Designing a minibinder against an archaeal DNA-binding protein

The binder in this study covers a surface built mostly of beta strands, where aromatic and aliphatic side chains lie among polar groups and several arginines. That surface belongs to an archaeal DNA-binding protein, and the sequence used may be a single domain of it. All structures and outcomes here are computed, so the verdicts reflect predicted interface quality rather than measured affinity.

Target sequence: MKIEELKPRDTVDYLKGTIVDKQSPRKVETRNGRTLEVATATLEDETGTIPFTLWGKSIEEVKVGDVVEIKDAFINEFQGEPQLTLGKRGSMKVV

The starting design is a helical minibinder of 82 residues: SEDEEAEIKVRIFVEMVKNGASFEEIEKFLASLSPRALERIVEVAIENEEYQFYLTNLFYIATEGNEDGIEKLIDYFNGDSD

At the start, the binder's helix 2 lies against the target's P8, R9 and N76 to F78. Helix 4 crosses the target's F74, W55 and V28, and helix 5 follows the stretch from V28 to L36. Each round makes one swap in the binder and compares the result with the baseline, the best design so far.

Round 1. F23E, in helix 2, makes predicted binding weaker. The phenylalanine rests against the target's P8, R9, N76 and E77. Glutamate forms a salt bridge with R9, but it leaves P8 and N76 and brings a negative charge close to E77. Some packing appears elsewhere, while the binder's E27 and T56 lose their hydrogen bonds to the target. The salt bridge probably cannot pay for the missing ring and the nearby like charge. F23 stays.

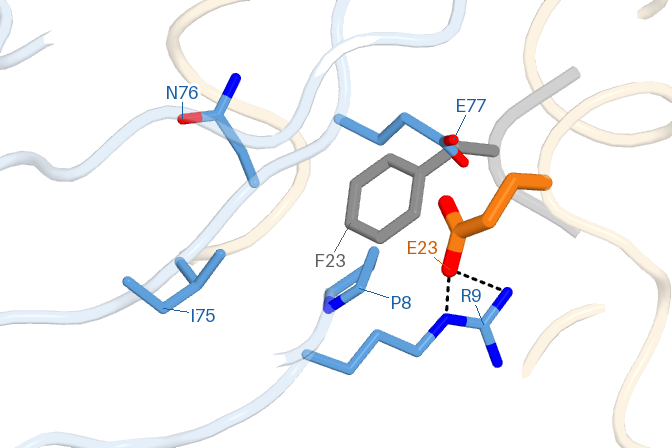
F23E beside the target's P8, R9, N76 and E77, with the old side chain in gray, the new one in orange and target residues in blue. Here and below, any dashes link polar atoms that lie close in one sampled model; the discussion ignores those that don't recur across predictions.

Round 2. With T56P, in helix 4, predicted binding is stronger. Threonine touches the target's W55 and hydrogen-bonds to N76. Proline cannot make that bond, but its ring fits against W55, F74 and N76 together. The neighboring binder residue N57 takes over as a hydrogen-bond partner for N76, and the binder's F53 now reaches the target's T11. Proline often disrupts helices, yet its compact, nonpolar ring seems to suit this aromatic patch. T56P enters the baseline.

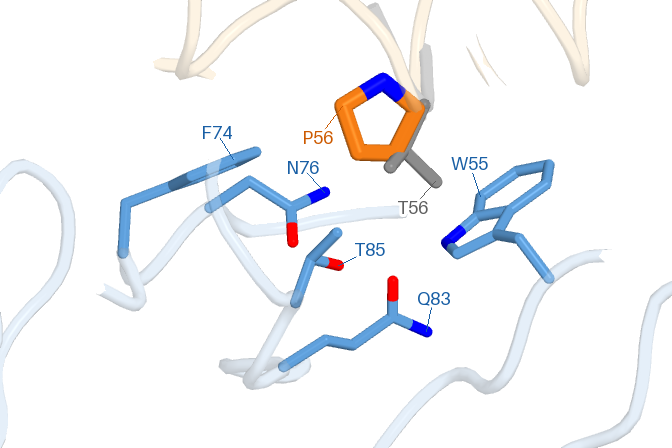
T56P and the target's W55, F74 and N76.

Round 3. F23Y weakens predicted binding. Tyrosine touches the same target residues as phenylalanine, namely P8, R9, N76 and E77, and the binder's E67 even gains a salt bridge with the target's R31. These contacts do not explain the decline. One possibility is that the added hydroxyl, which makes no hydrogen bond to the target, is poorly accommodated. The baseline keeps F23.

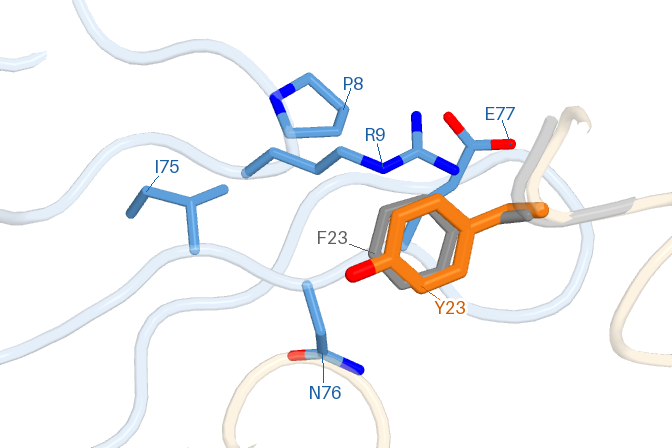
F23Y with the target's P8, R9, N76 and E77.

Round 4. Predicted binding is stronger after E27D, in helix 2. Glutamate lies against the target's F78 and hydrogen-bonds to the backbone of Q79. Aspartate, one methylene shorter, gives up that bond but stays on F78, and the binder's N57 now meets the same ring. The shorter side chain may let the binder settle more closely around F78. The baseline now carries T56P and E27D.

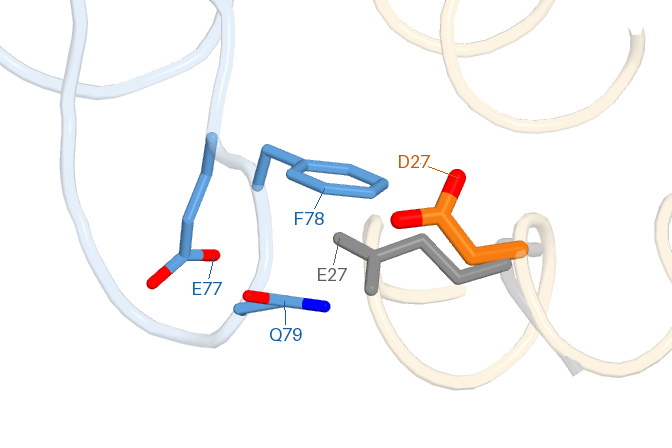
E27D near the target's E77, F78 and Q79.

Round 5. D27I gives weaker predicted binding. Isoleucine might seem a natural partner for an aromatic ring, but it makes no lasting contact with the target, and the binder's N57 also comes away from F78. New contacts from the binder's I70 and E71 to the target's T30 do not make up the difference. As in round 4, the outcome tracks how well F78 is engaged, which suggests that fit matters more here than hydrophobicity. D27 is retained.

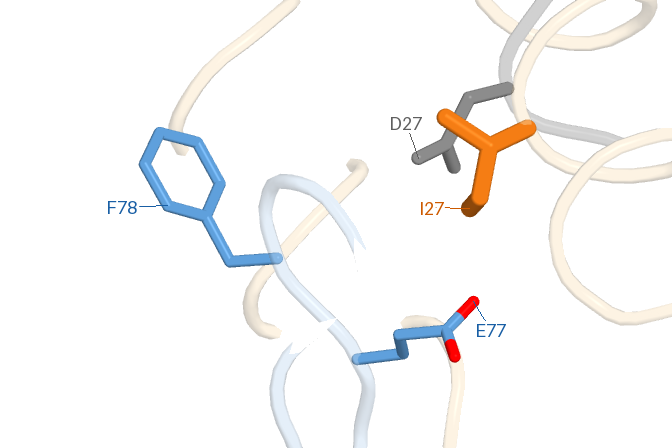
D27I beside the target's E77 and F78.

Round 6. E71H, in helix 5, leaves predicted binding weaker. Glutamate touches the target's T30 and hydrogen-bonds to N32, whereas histidine keeps only the T30 contact and gains nothing. The missing bond is the visible change, but one substitution cannot separate the cost of removing glutamate from that of introducing histidine. The swap is dropped.

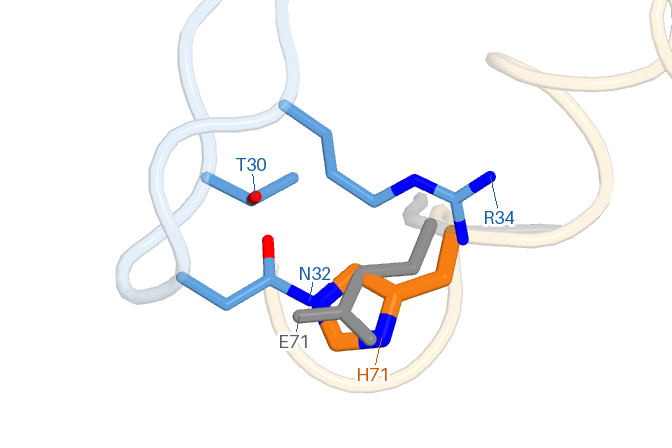
E71H with the target's T30, N32 and R34.

Round 7. F23E, now on the baseline containing P56 and D27, makes predicted binding much weaker. Glutamate again pairs with the target's R9, sits close to the like charge of E77 and loses P8 and N76. This time the binder's F53 also parts from the target's D10, and its F59 from V38. A decline in both backgrounds supports the inference that this site favors a broad nonpolar ring over a negative charge. F23 remains.

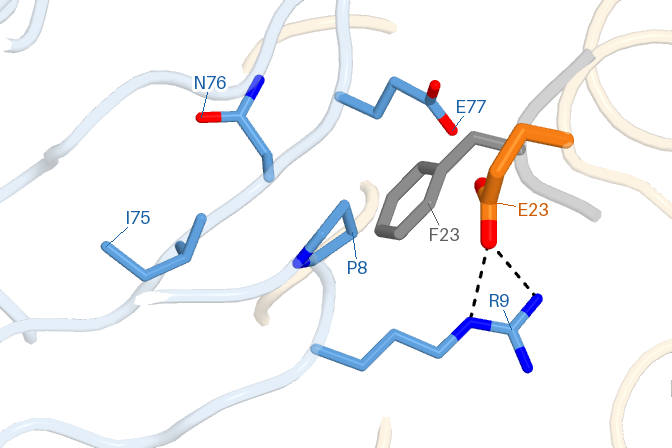
F23E among the target's P8, R9, N76 and E77.

Round 8. T63E, in helix 4, makes predicted binding much stronger. Threonine simply touches the target's V28. Glutamate gives up that contact and extends to form a salt bridge with the target's R26, with no other contact changing. The new charge pair is the likely source of the gain. Unlike the glutamate tried at position 23, this one displaces no aromatic ring and meets no close like charge on the target. T63E joins T56P and E27D in the baseline.

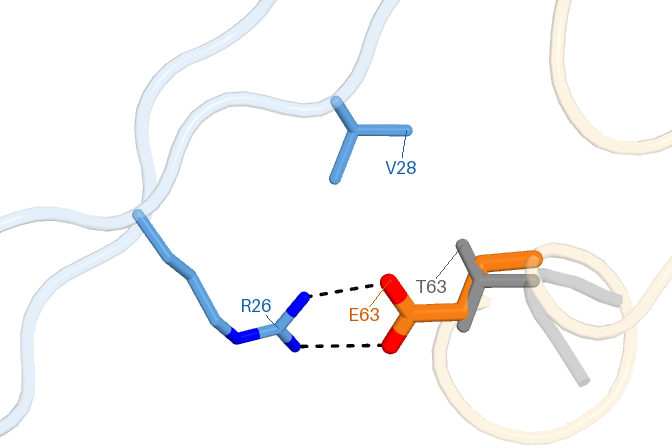
T63E with the target's R26 and V28.

Round 9. F53Y, in helix 4, leaves predicted binding about the same. Phenylalanine lies against the target's R9, D10, T11 and F74. Tyrosine holds on to R9 and F74 and replaces the packing on D10 and T11 with a hydrogen bond to T11. The exchange appears even, perhaps because this hydroxyl finds a partner, as the one at position 23 does not. With no gain, the baseline keeps F53.

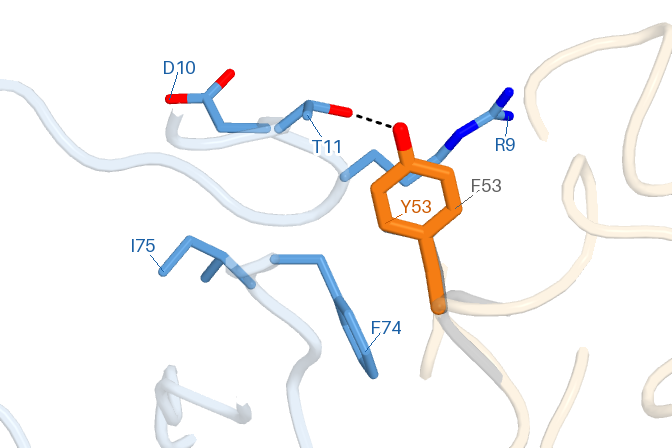
F53Y beside the target's R9, D10, T11 and F74.

Round 10. Predicted binding is essentially unchanged by D80E, near the binder's C terminus. The aspartate pairs with the target's R34 in the starting design but has no stable target contact in the current baseline. The longer glutamate restores that salt bridge. It may add little because helix ends tend to be mobile and the binder's D75 already pairs with R34. The swap is not adopted.

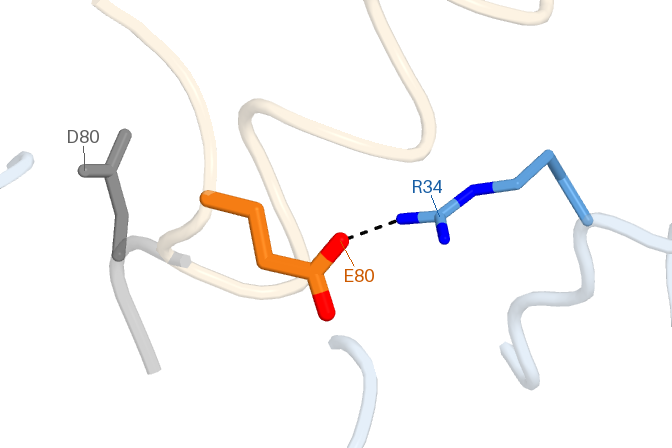
D80E and the target's R34, with the old binder laid onto the new pose.

Round 11. E49D, in the loop before helix 4, has no clear effect on predicted binding. Both acids form a salt bridge with the target's R89, and the only loss is a contact between the binder's E67 and the target's T30. A loop residue facing a long, flexible arginine can plausibly absorb a small change in length. E49 stays.

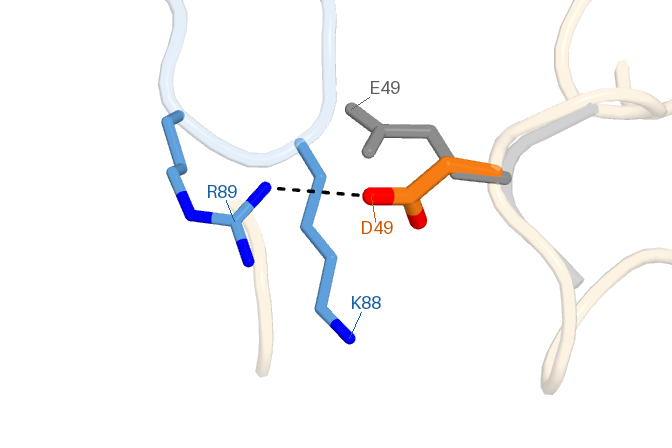
E49D near the target's K88 and R89.

Round 12. With E71R, predicted binding holds about level. Arginine keeps the contact with the target's T30, loses the hydrogen bond to N32 and lies against R34 despite their like charges. The binder's I70 and I74 both gain packing on the target's V28, which may offset any penalty. Since even a charge reversal is tolerated, the N32 bond looks dispensable in this baseline and is an incomplete explanation for round 6. The baseline is unchanged.

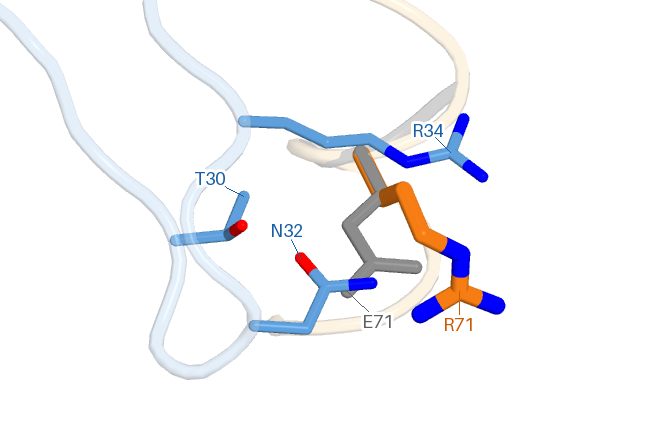
E71R with the target's T30, N32 and R34.

Round 13. F59M, in helix 4, weakens predicted binding. The phenylalanine spans a hydrophobic patch formed by the target's V28, L36, V38 and W55. Methionine still reaches V28 and W55 but misses L36 and V38, and a new contact between the binder's I70 and the target's T30 does not compensate. A slender, flexible chain apparently covers this patch less well than a flat ring. F59 is kept.

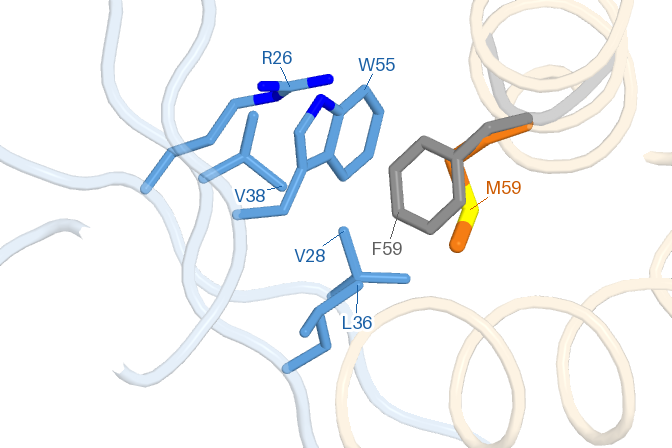
F59M against the target's V28, L36, V38 and W55.

Round 14. Predicted binding is also weaker with F59Y. Tyrosine preserves the contacts with the target's L36, V38 and W55 but loses V28, and its hydroxyl makes no hydrogen bond to the target. Methionine and tyrosine each leave part of the patch uncovered, which suggests that phenylalanine is favored because it reaches all of it. F59 again stays.

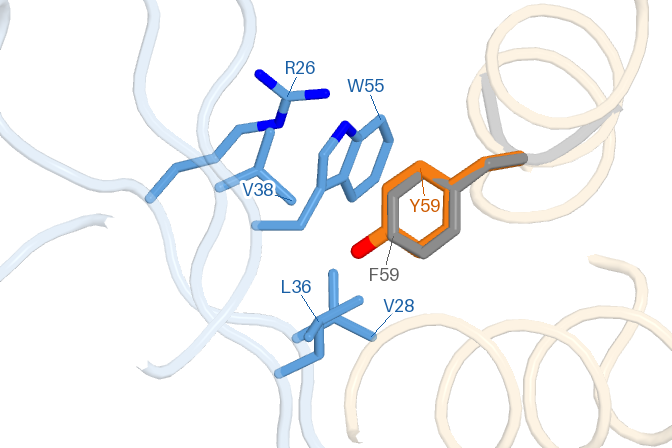
F59Y against the target's V28, L36, V38 and W55.

Round 15. E71A makes little difference to predicted binding. Alanine loses the target's T30 and N32 and touches R34 instead. As with arginine, the binder's I70 and I74 gain contact with the target's V28. The glutamate is thus replaceable, perhaps because its neighbors compensate. Histidine, tested on an earlier baseline, brings no such extra packing, though the cause of its decline remains uncertain. E71 is retained.

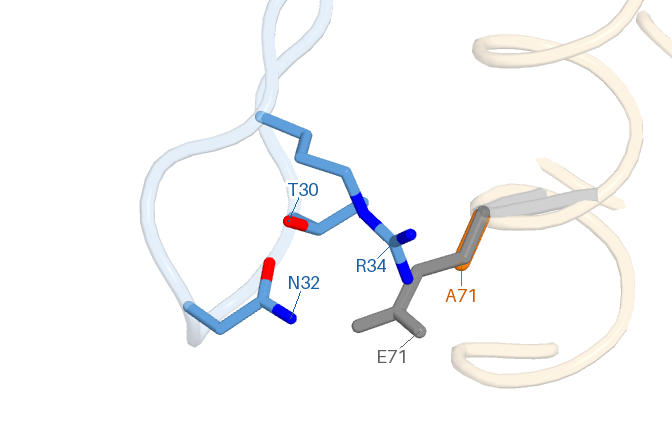
E71A with the target's T30, N32 and R34.

Round 16. I74Q, in helix 5, results in weaker predicted binding. Isoleucine rests on the target's R34 and L36. Glutamine keeps these contacts, adds T35, and hydrogen-bonds to T30 and to the backbone of R34 and T35. Salt bridges also appear from the binder's D68 to the target's R31 and from its D80 to R34. However, the binder's P56 and Y60 both lose the target's W55, and its E67 loses T30. The polar gains may come with a shift that loosens the packing on W55, and they also carry the cost of shedding bound water. I74 stays.

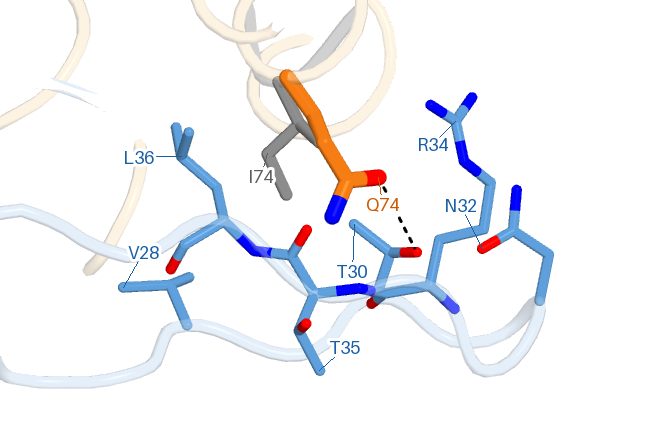
I74Q with the target's T30, R34, T35 and L36.

Round 17. After F77V, in helix 5, predicted binding is weaker. Valine touches the target's L36 and W55, as phenylalanine does, but with much less surface. The binder's P56 and Y60 again lose W55, and the backbone of its V17 loses a hydrogen bond to the target's R9. Helix 5 gains contacts with the target's V28 and T30, so the binder may be tilting toward that side. The large ring probably helps seat the binder over W55, and F77 is kept.

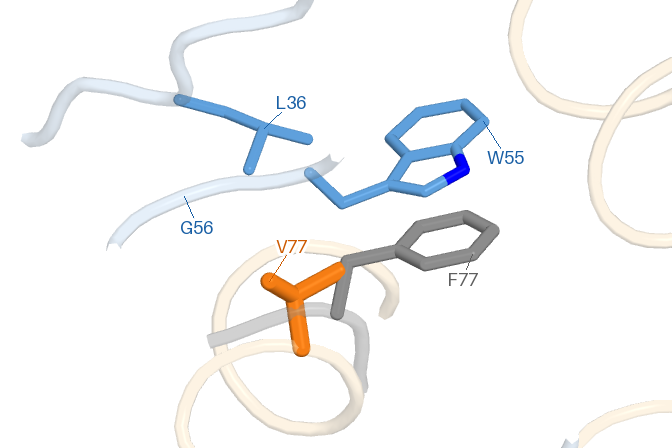
F77V beside the target's L36, W55 and G56.

The best design overall is the baseline established in round 8, carrying E27D/T56P/T63E. Its predicted binding is much stronger than that of the starting design, and its interface is modelled with confidence.

Final sequence: SEDEEAEIKVRIFVEMVKNGASFEEIDKFLASLSPRALERIVEVAIENEEYQFYLPNLFYIAEEGNEDGIEKLIDYFNGDSD

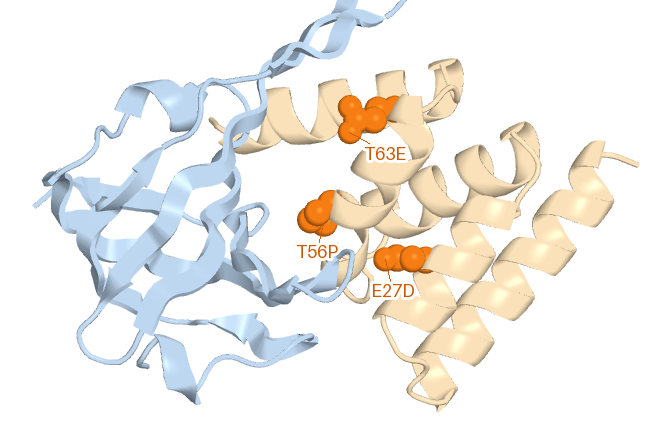
The final complex, with the target in pale blue, the binder in pale orange and the side chains that differ from the start as orange spheres.

On this target, the predictions favor close nonpolar packing around W55 and the adjoining V28, L36, V38 and F74. The binder supplies it through phenylalanines at 59 and 77 and a compact proline at 56, with isoleucine at 74 resting on the target's L36. A further phenylalanine, at 23, suits the target's P8, R9, N76 and E77. Among the charged positions, the predictions most clearly favor glutamate at 63, paired with the target's R26, along with a short aspartate at 27 beside the target's F78.

There is more freedom elsewhere in the binder. Position 53 accepts phenylalanine or tyrosine, positions 49 and 80 accept either acid, and position 71 tolerates alanine or arginine, although histidine fares worse in the background tested. The predictions disfavor glutamate or tyrosine at 23, isoleucine at 27, methionine or tyrosine at 59, glutamine at 74 and valine at 77. Across these rounds, new polar contacts are most promising where they engage an available partner on the target and leave the aromatic packing intact.